# Nanobody substitutions against phthiocerol/phenolphthiocerol synthesis type-I polyketide synthase D

Target, from Archangiaceae (possibly a single domain): MITSDELEQWLKAMVATRTRLSPDAIDVNLPLDELGIDSMEAVALAGELETLLKRRVEPTVLWDYRTLRALSRALTGEQQAPPPSATDGMSDAEVEALLRKMTGTKS

Starting nanobody, numbered sequentially along the chain: QVQLVESGGGLVQPGGSLRLSCAASGFTLRVFSVAWFRQAPGKEREGVSWLDIIGDATTYVDSVKDRFTISRHNANNTVYLQMNMLKPEDTAIYYCAAGPTLALRPPPGQANYWGQGTQVTVSS

Structure prediction before any mutation:
Amino acid sequence: MITSDELEQWLKAMVATRTRLSPDAIDVNLPLDELGIDSMEAVALAGELETLLKRRVEPTVLWDYRTLRALSRALTGEQQAPPPSATDGMSDAEVEALLRKMTGTKS
Amino acid sequence: QVQLVESGGGLVQPGGSLRLSCAASGFTLRVFSVAWFRQAPGKEREGVSWLDIIGDATTYVDSVKDRFTISRHNANNTVYLQMNMLKPEDTAIYYCAAGPTLALRPPPGQANYWGQGTQVTVSS
């Protein structure tokens, strides 16, 4: 039974490993893209979270909560309504186009 | 603020026992994989024993199996390495390391936290 503080510490360590920084250098209040986490890395991180939590974690949840702190609270049952996503206010066609661009890149 | 501190090293005769401690402050070890590494003079650092966070599975290199036991004690945020039947070849600086995904043979670079090491010397 992991707490939100413990999951936050774990997430800092995971991001620090991928960015070759100390966990202390990871600001849990920054948006994930400012931490250098792209969509491919978000998918990988979601997979590690599924292993740790022993439950399904959709990769989109990392973008819905935008920060490591909000994500850790959401995943440990201390969640609030998800913050507005980057796709809020977009039509279905606009969301599909964004996702197509994200999946069409080689990096 | 965030650190791992090893203790319990020392000088022992062959066949003796030591218990190493790895205490964490500033973070909770129970959600991290923990490993003991050692480095003998003139050699590269090598893994000795590992605790995985999933299922608390324990792993040992062949040279220490049945002599060393790793255990996790969450109440005091500490991991121990009990070393029995010590041999001169066990002489080394022993390091505790923690990371979110330390695998069976973790390279040293996968660990986010390292202690400063504790010397173990086995000689007659």

All structures and effects described here are computed, by comparing predicted interfaces, rather than measured.

## 1. Phe32Tyr

Phe32Tyr, in the nanobody's CDR1, is predicted to weaken binding relative to the template, the running best design and here the starting sequence. Phe32 rests against target Ala13. Tyrosine keeps that contact and also meets target Gln9, hydrogen bonding to its backbone and side chain. These bonds may not repay the cost of accommodating a hydroxyl and stripping it of water. Phe32 is retained.

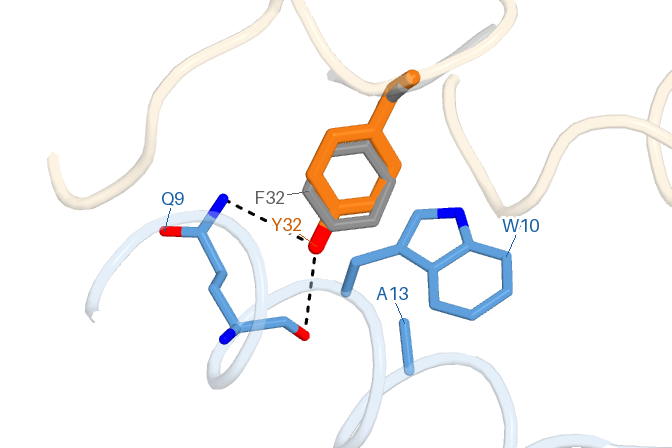
Phe32Tyr beside target Gln9, Trp10 and Ala13, with the old side chain in gray, the new in orange and target residues in blue. The close-ups each come from a single predicted structure, whose polar contacts are dashed; only those that persist from model to model count as bonds in the text.

## 2. Val31Thr

The CDR1 substitution Val31Thr is predicted to weaken binding. Valine lies against target Ile2 and Glu6, whereas threonine keeps only Ile2, although nanobody Phe32 gains contact with target Trp10. The two side chains are similar in shape, so the result suggests that a methyl group suits this site better than a hydroxyl. Val31 stays.

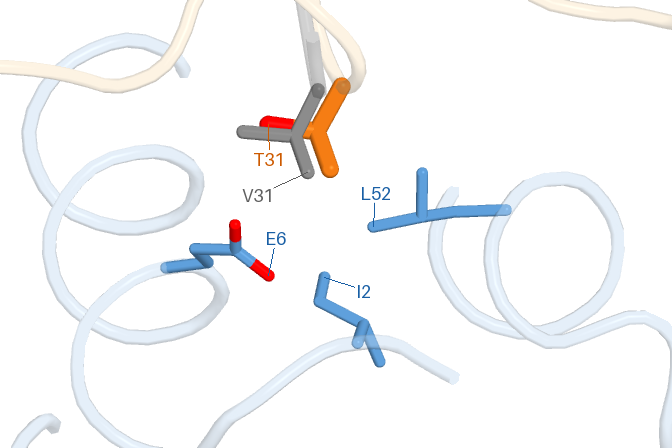
Val31Thr with target Ile2, Glu6 and Leu52.

## 3. Ile54Tyr

With Ile54Tyr in CDR2, predicted binding is essentially unchanged. Isoleucine contacts target Thr51; tyrosine instead lies against target Leu52 and Lys54 and hydrogen bonds to the Leu52 backbone. Nanobody Phe32 again picks up target Trp10. The new interactions appear merely to substitute for the old, and the template keeps isoleucine.

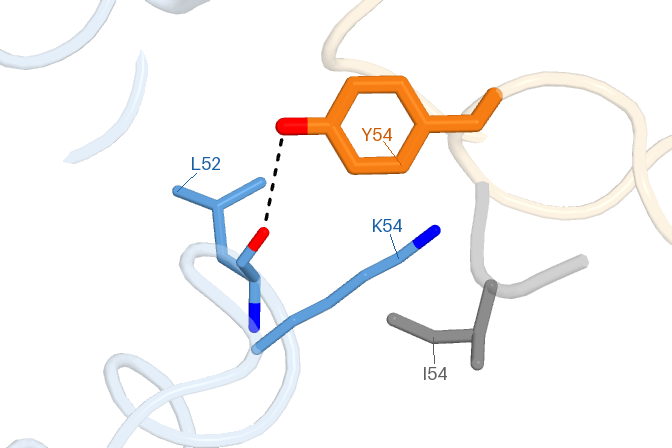
Ile54Tyr near target Leu52 and Lys54, with the old nanobody superimposed on the new pose.

## 4. Phe32Trp

Phe32Trp is predicted to weaken binding severely. Whereas phenylalanine sits against target Ala13, the tryptophan variant cannot be placed on the target with confidence, so its contacts are uncertain. Together with the tyrosine result, this suggests that there is little room beside the target helix for anything larger than a phenyl ring. The variant is discarded.

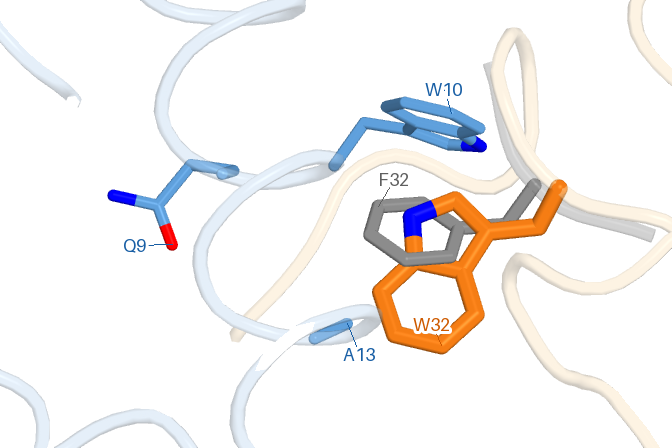
Phe32Trp with target Gln9, Trp10 and Ala13.

## 5. Pro106Ile

In CDR3, Pro106Ile is predicted to strengthen binding. Neither residue makes a persistent contact with the target, but nearby nanobody Leu102 gains contacts with target Glu48 and Thr51. Proline restricts the backbone, and replacing it may let the loop settle with Leu102 against this helical surface. The variant becomes the template.

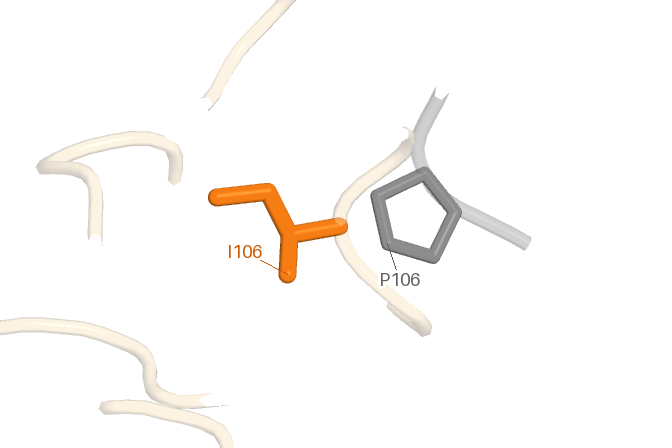
Pro106Ile, with no target residue close enough to be drawn.

## 6. Thr28Ala

Thr28Ala, in CDR1, leaves predicted binding about the same. In the current template, Thr28 hydrogen bonds to target Gln9 through both its backbone and its side chain. Alanine makes neither bond and rests against target Glu6 instead. The bonds evidently add little net benefit, perhaps because water can satisfy the same groups. Thr28 is kept.

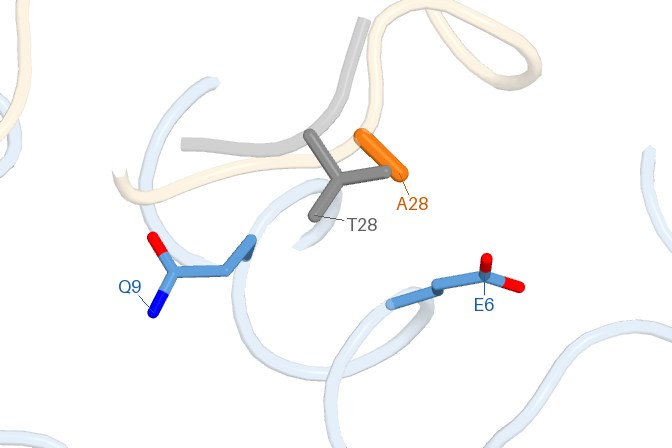
Thr28Ala with target Glu6 and Gln9.

## 7. Pro107Leu

The CDR3 substitution Pro107Leu is predicted to strengthen binding. Position 107 has no lasting contact with the target before or after, so the contacts do not explain the gain. An effect on the shape or flexibility of the loop is plausible, since another proline has been removed. The template now carries both Ile106 and Leu107.

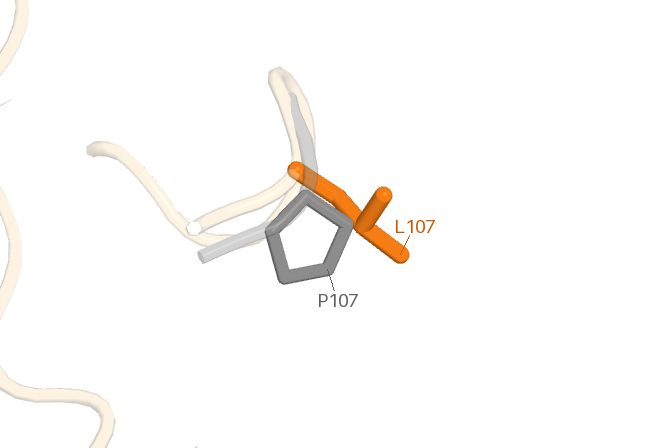
Pro107Leu, with no target residue within drawing range.

## 8. Pro100Ala

A large weakening of binding is predicted for Pro100Ala, also in CDR3. Pro100 nestles against target Trp10, Ala13 and Met14, and its backbone hydrogen bonds to Trp10. Alanine touches the same residues but loses the hydrogen bond, while nanobody Leu102 loses target Leu52. The proline ring probably both fills this hydrophobic site and holds the backbone in a useful orientation. Pro100 remains.

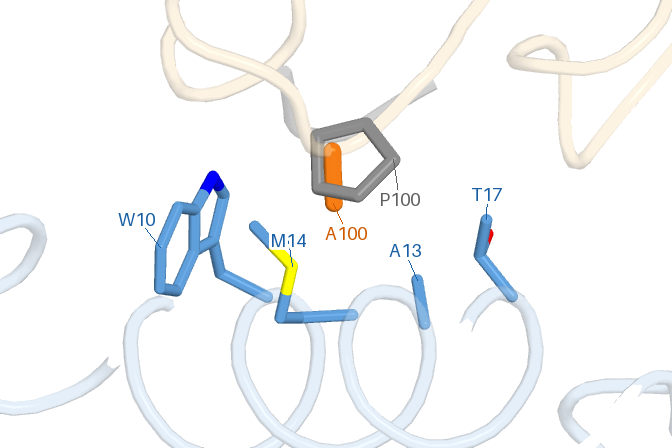
Pro100Ala with target Trp10, Ala13, Met14 and Thr17.

## 9. Phe27Tyr

Phe27Tyr, in CDR1, is predicted to weaken binding. Phenylalanine only grazes target Gln9, while tyrosine presses against it more fully without forming a hydrogen bond. Closer contact is therefore no guarantee of a better interface. The longer side chain may crowd the site, although the contacts give no clear cause. The substitution is not adopted.

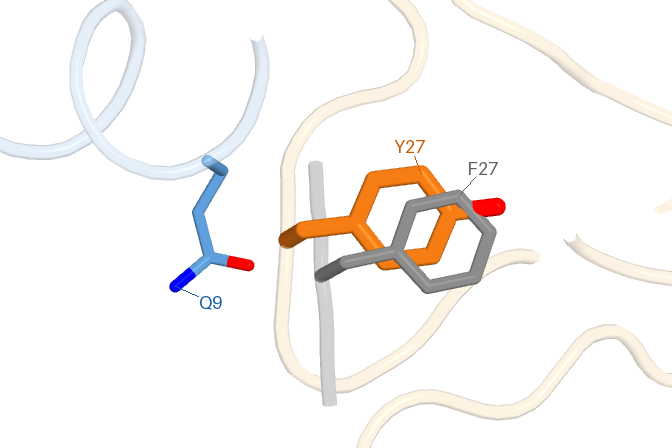
Phe27Tyr beside target Gln9.

## 10. Phe27His

Phe27His has no appreciable effect on predicted binding. Like phenylalanine, histidine merely brushes target Gln9. Its smaller, polar ring is tolerated, which suggests that length rather than polarity alone is the difficulty with tyrosine. The template retains Phe27.

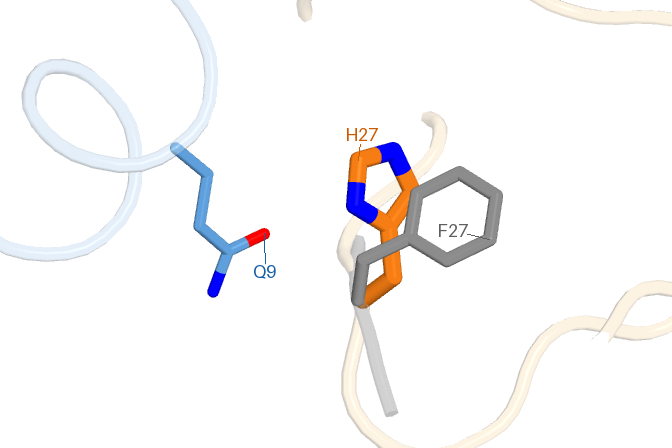
Phe27His beside target Gln9.

## 11. Thr28Ser

Predicted binding is little changed by Thr28Ser. In this template, threonine contacts target Glu6 and makes a backbone hydrogen bond to target Gln9. Serine keeps the Glu6 contact and hydrogen bonds to that residue instead of Gln9, while nanobody Asn112 loses its bond to the backbone of target Ala13. As with alanine, a small residue rearranges the local interactions without net effect. Thr28 stays.

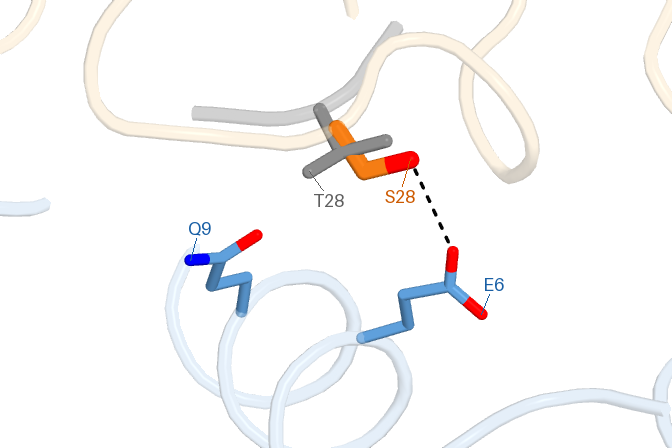
Thr28Ser with target Glu6 and Gln9.

## 12. Arg30Pro

The CDR1 substitution Arg30Pro is predicted to weaken binding sharply. Arginine forms a salt bridge with target Glu6 and hydrogen bonds to the backbone of target Met1, tying the loop to the target's N-terminal end. Proline has neither the charge nor the reach for these interactions and makes no stable contact. It might also distort CDR1, so this variant alone cannot separate the two causes. Arg30 is retained.

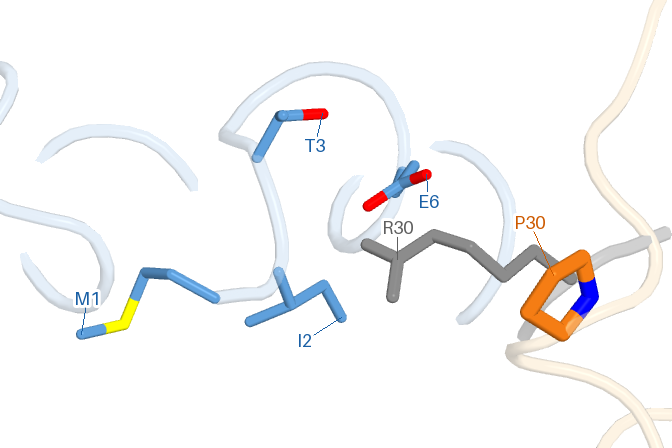
Arg30Pro with target Met1, Ile2, Thr3 and Glu6.

## 13. Pro100Asp

Pro100Asp is predicted to weaken binding greatly. The proline's fit against target Trp10, Ala13 and Met14 gives way to a complex with no reliable binding orientation. A carboxylate would be costly to bury among these nonpolar side chains, which probably compounds the loss of the ring. The template is unchanged.

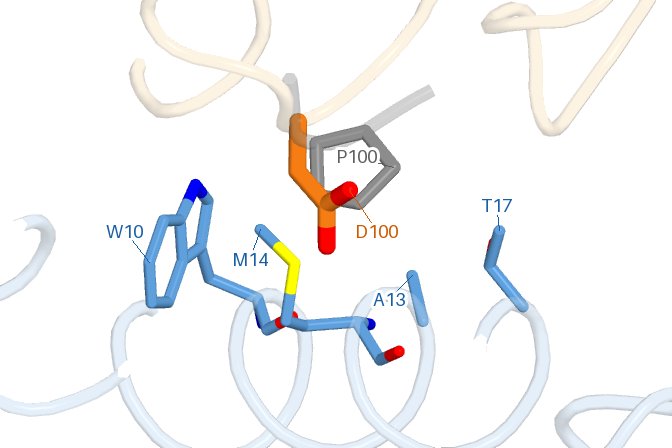
Pro100Asp with target Trp10, Ala13, Met14 and Thr17.

## 14. Pro100Leu

Pro100Leu is likewise predicted to weaken binding by a wide margin. Although leucine is chemically suited to the target patch that proline occupies, the variant yields no dependable pose. Hydrophobicity alone thus seems insufficient. The results for alanine, aspartate and leucine together point to a need for proline's compact shape and constrained backbone, and Pro100 is kept.

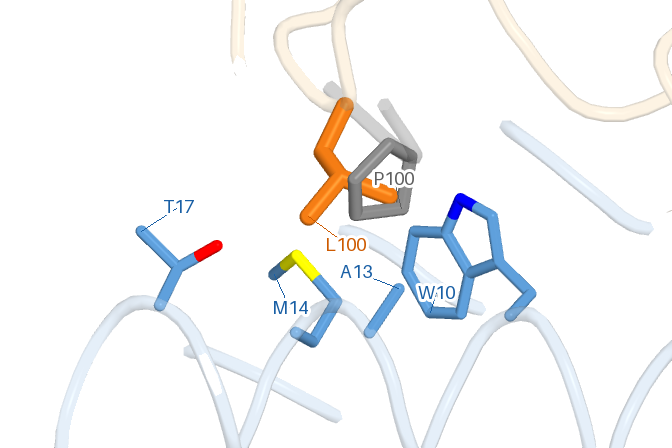
Pro100Leu with target Trp10, Ala13, Met14 and Thr17.

## 15. Arg30Ile

For Arg30Ile, binding is predicted to weaken markedly. The salt bridge to target Glu6 and the hydrogen bond to the target Met1 backbone both disappear, leaving only a glancing contact with Glu6. Isoleucine lacks proline's backbone restriction, so the loss of arginine's polar interactions is the simplest explanation for both results. Arg30 remains.

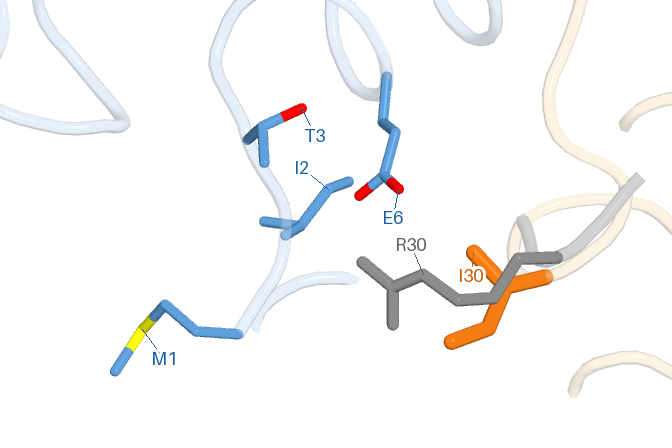
Arg30Ile with target Met1, Ile2, Thr3 and Glu6.

## 16. Ile53His

Ile53His, in CDR2, is predicted to weaken binding. Both residues make only marginal contact with target Trp10 and Leu52, and the differences lie elsewhere. Nanobody Val31 gains target Trp10 and nanobody Thr101 gains target Met14, but Leu102 loses target Trp10, Glu48 and Thr51. The polar ring may disturb the seating of CDR3 at a cost that the new contacts do not offset. Ile53 is retained.

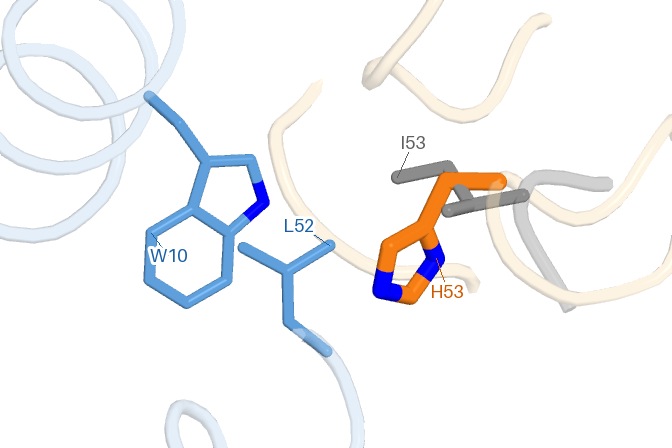
Ile53His with target Trp10 and Leu52.

## The resulting design

The best design carries Pro106Ile and Pro107Leu. It is predicted to bind far more strongly than the starting nanobody, with moderate confidence in the modelled interface.

Final sequence: QVQLVESGGGLVQPGGSLRLSCAASGFTLRVFSVAWFRQAPGKEREGVSWLDIIGDATTYVDSVKDRFTISRHNANNTVYLQMNMLKPEDTAIYYCAAGPTLALRILPGQANYWGQGTQVTVSS

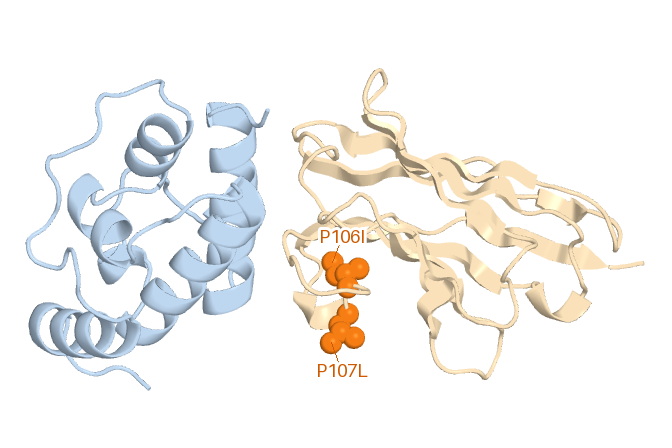
The final complex, with the target in pale blue, the nanobody in pale orange and the side chains that differ from the start as orange spheres.

## What the target requires of a binder

The predictions favor a binder that grips the target helix containing Glu6 to Thr17 through both charge and close nonpolar fit. In CDR1, they favor the long, positively charged Arg30 opposite target Glu6 and the Met1 backbone, nonpolar Val31 against target Ile2 and Glu6, and a ring no larger than Phe32 against target Gln9 and Ala13. In CDR3, they favor proline at position 100, against target Trp10, Ala13 and Met14.

Nanobody Leu102 spans target Trp10, Glu48, Thr51 and Leu52, Asn112 hydrogen bonds to target Thr17 and the Ala13 backbone, and both Asn112 and Tyr113 contact target Pro23. These nanobody positions are never substituted, so their importance is inferred from the modelled contacts. Away from the target surface, isoleucine at 106 and leucine at 107 are favored over proline, probably through the conformation of CDR3.

Nanobody position 28 tolerates alanine or serine, position 54 tyrosine and position 27 histidine, all without predicted gain. The predictions argue against replacing Arg30 or Pro100, enlarging Phe27 or Phe32, and introducing polarity at Val31 or Ile53, even where a substitution adds contacts or hydrogen bonds.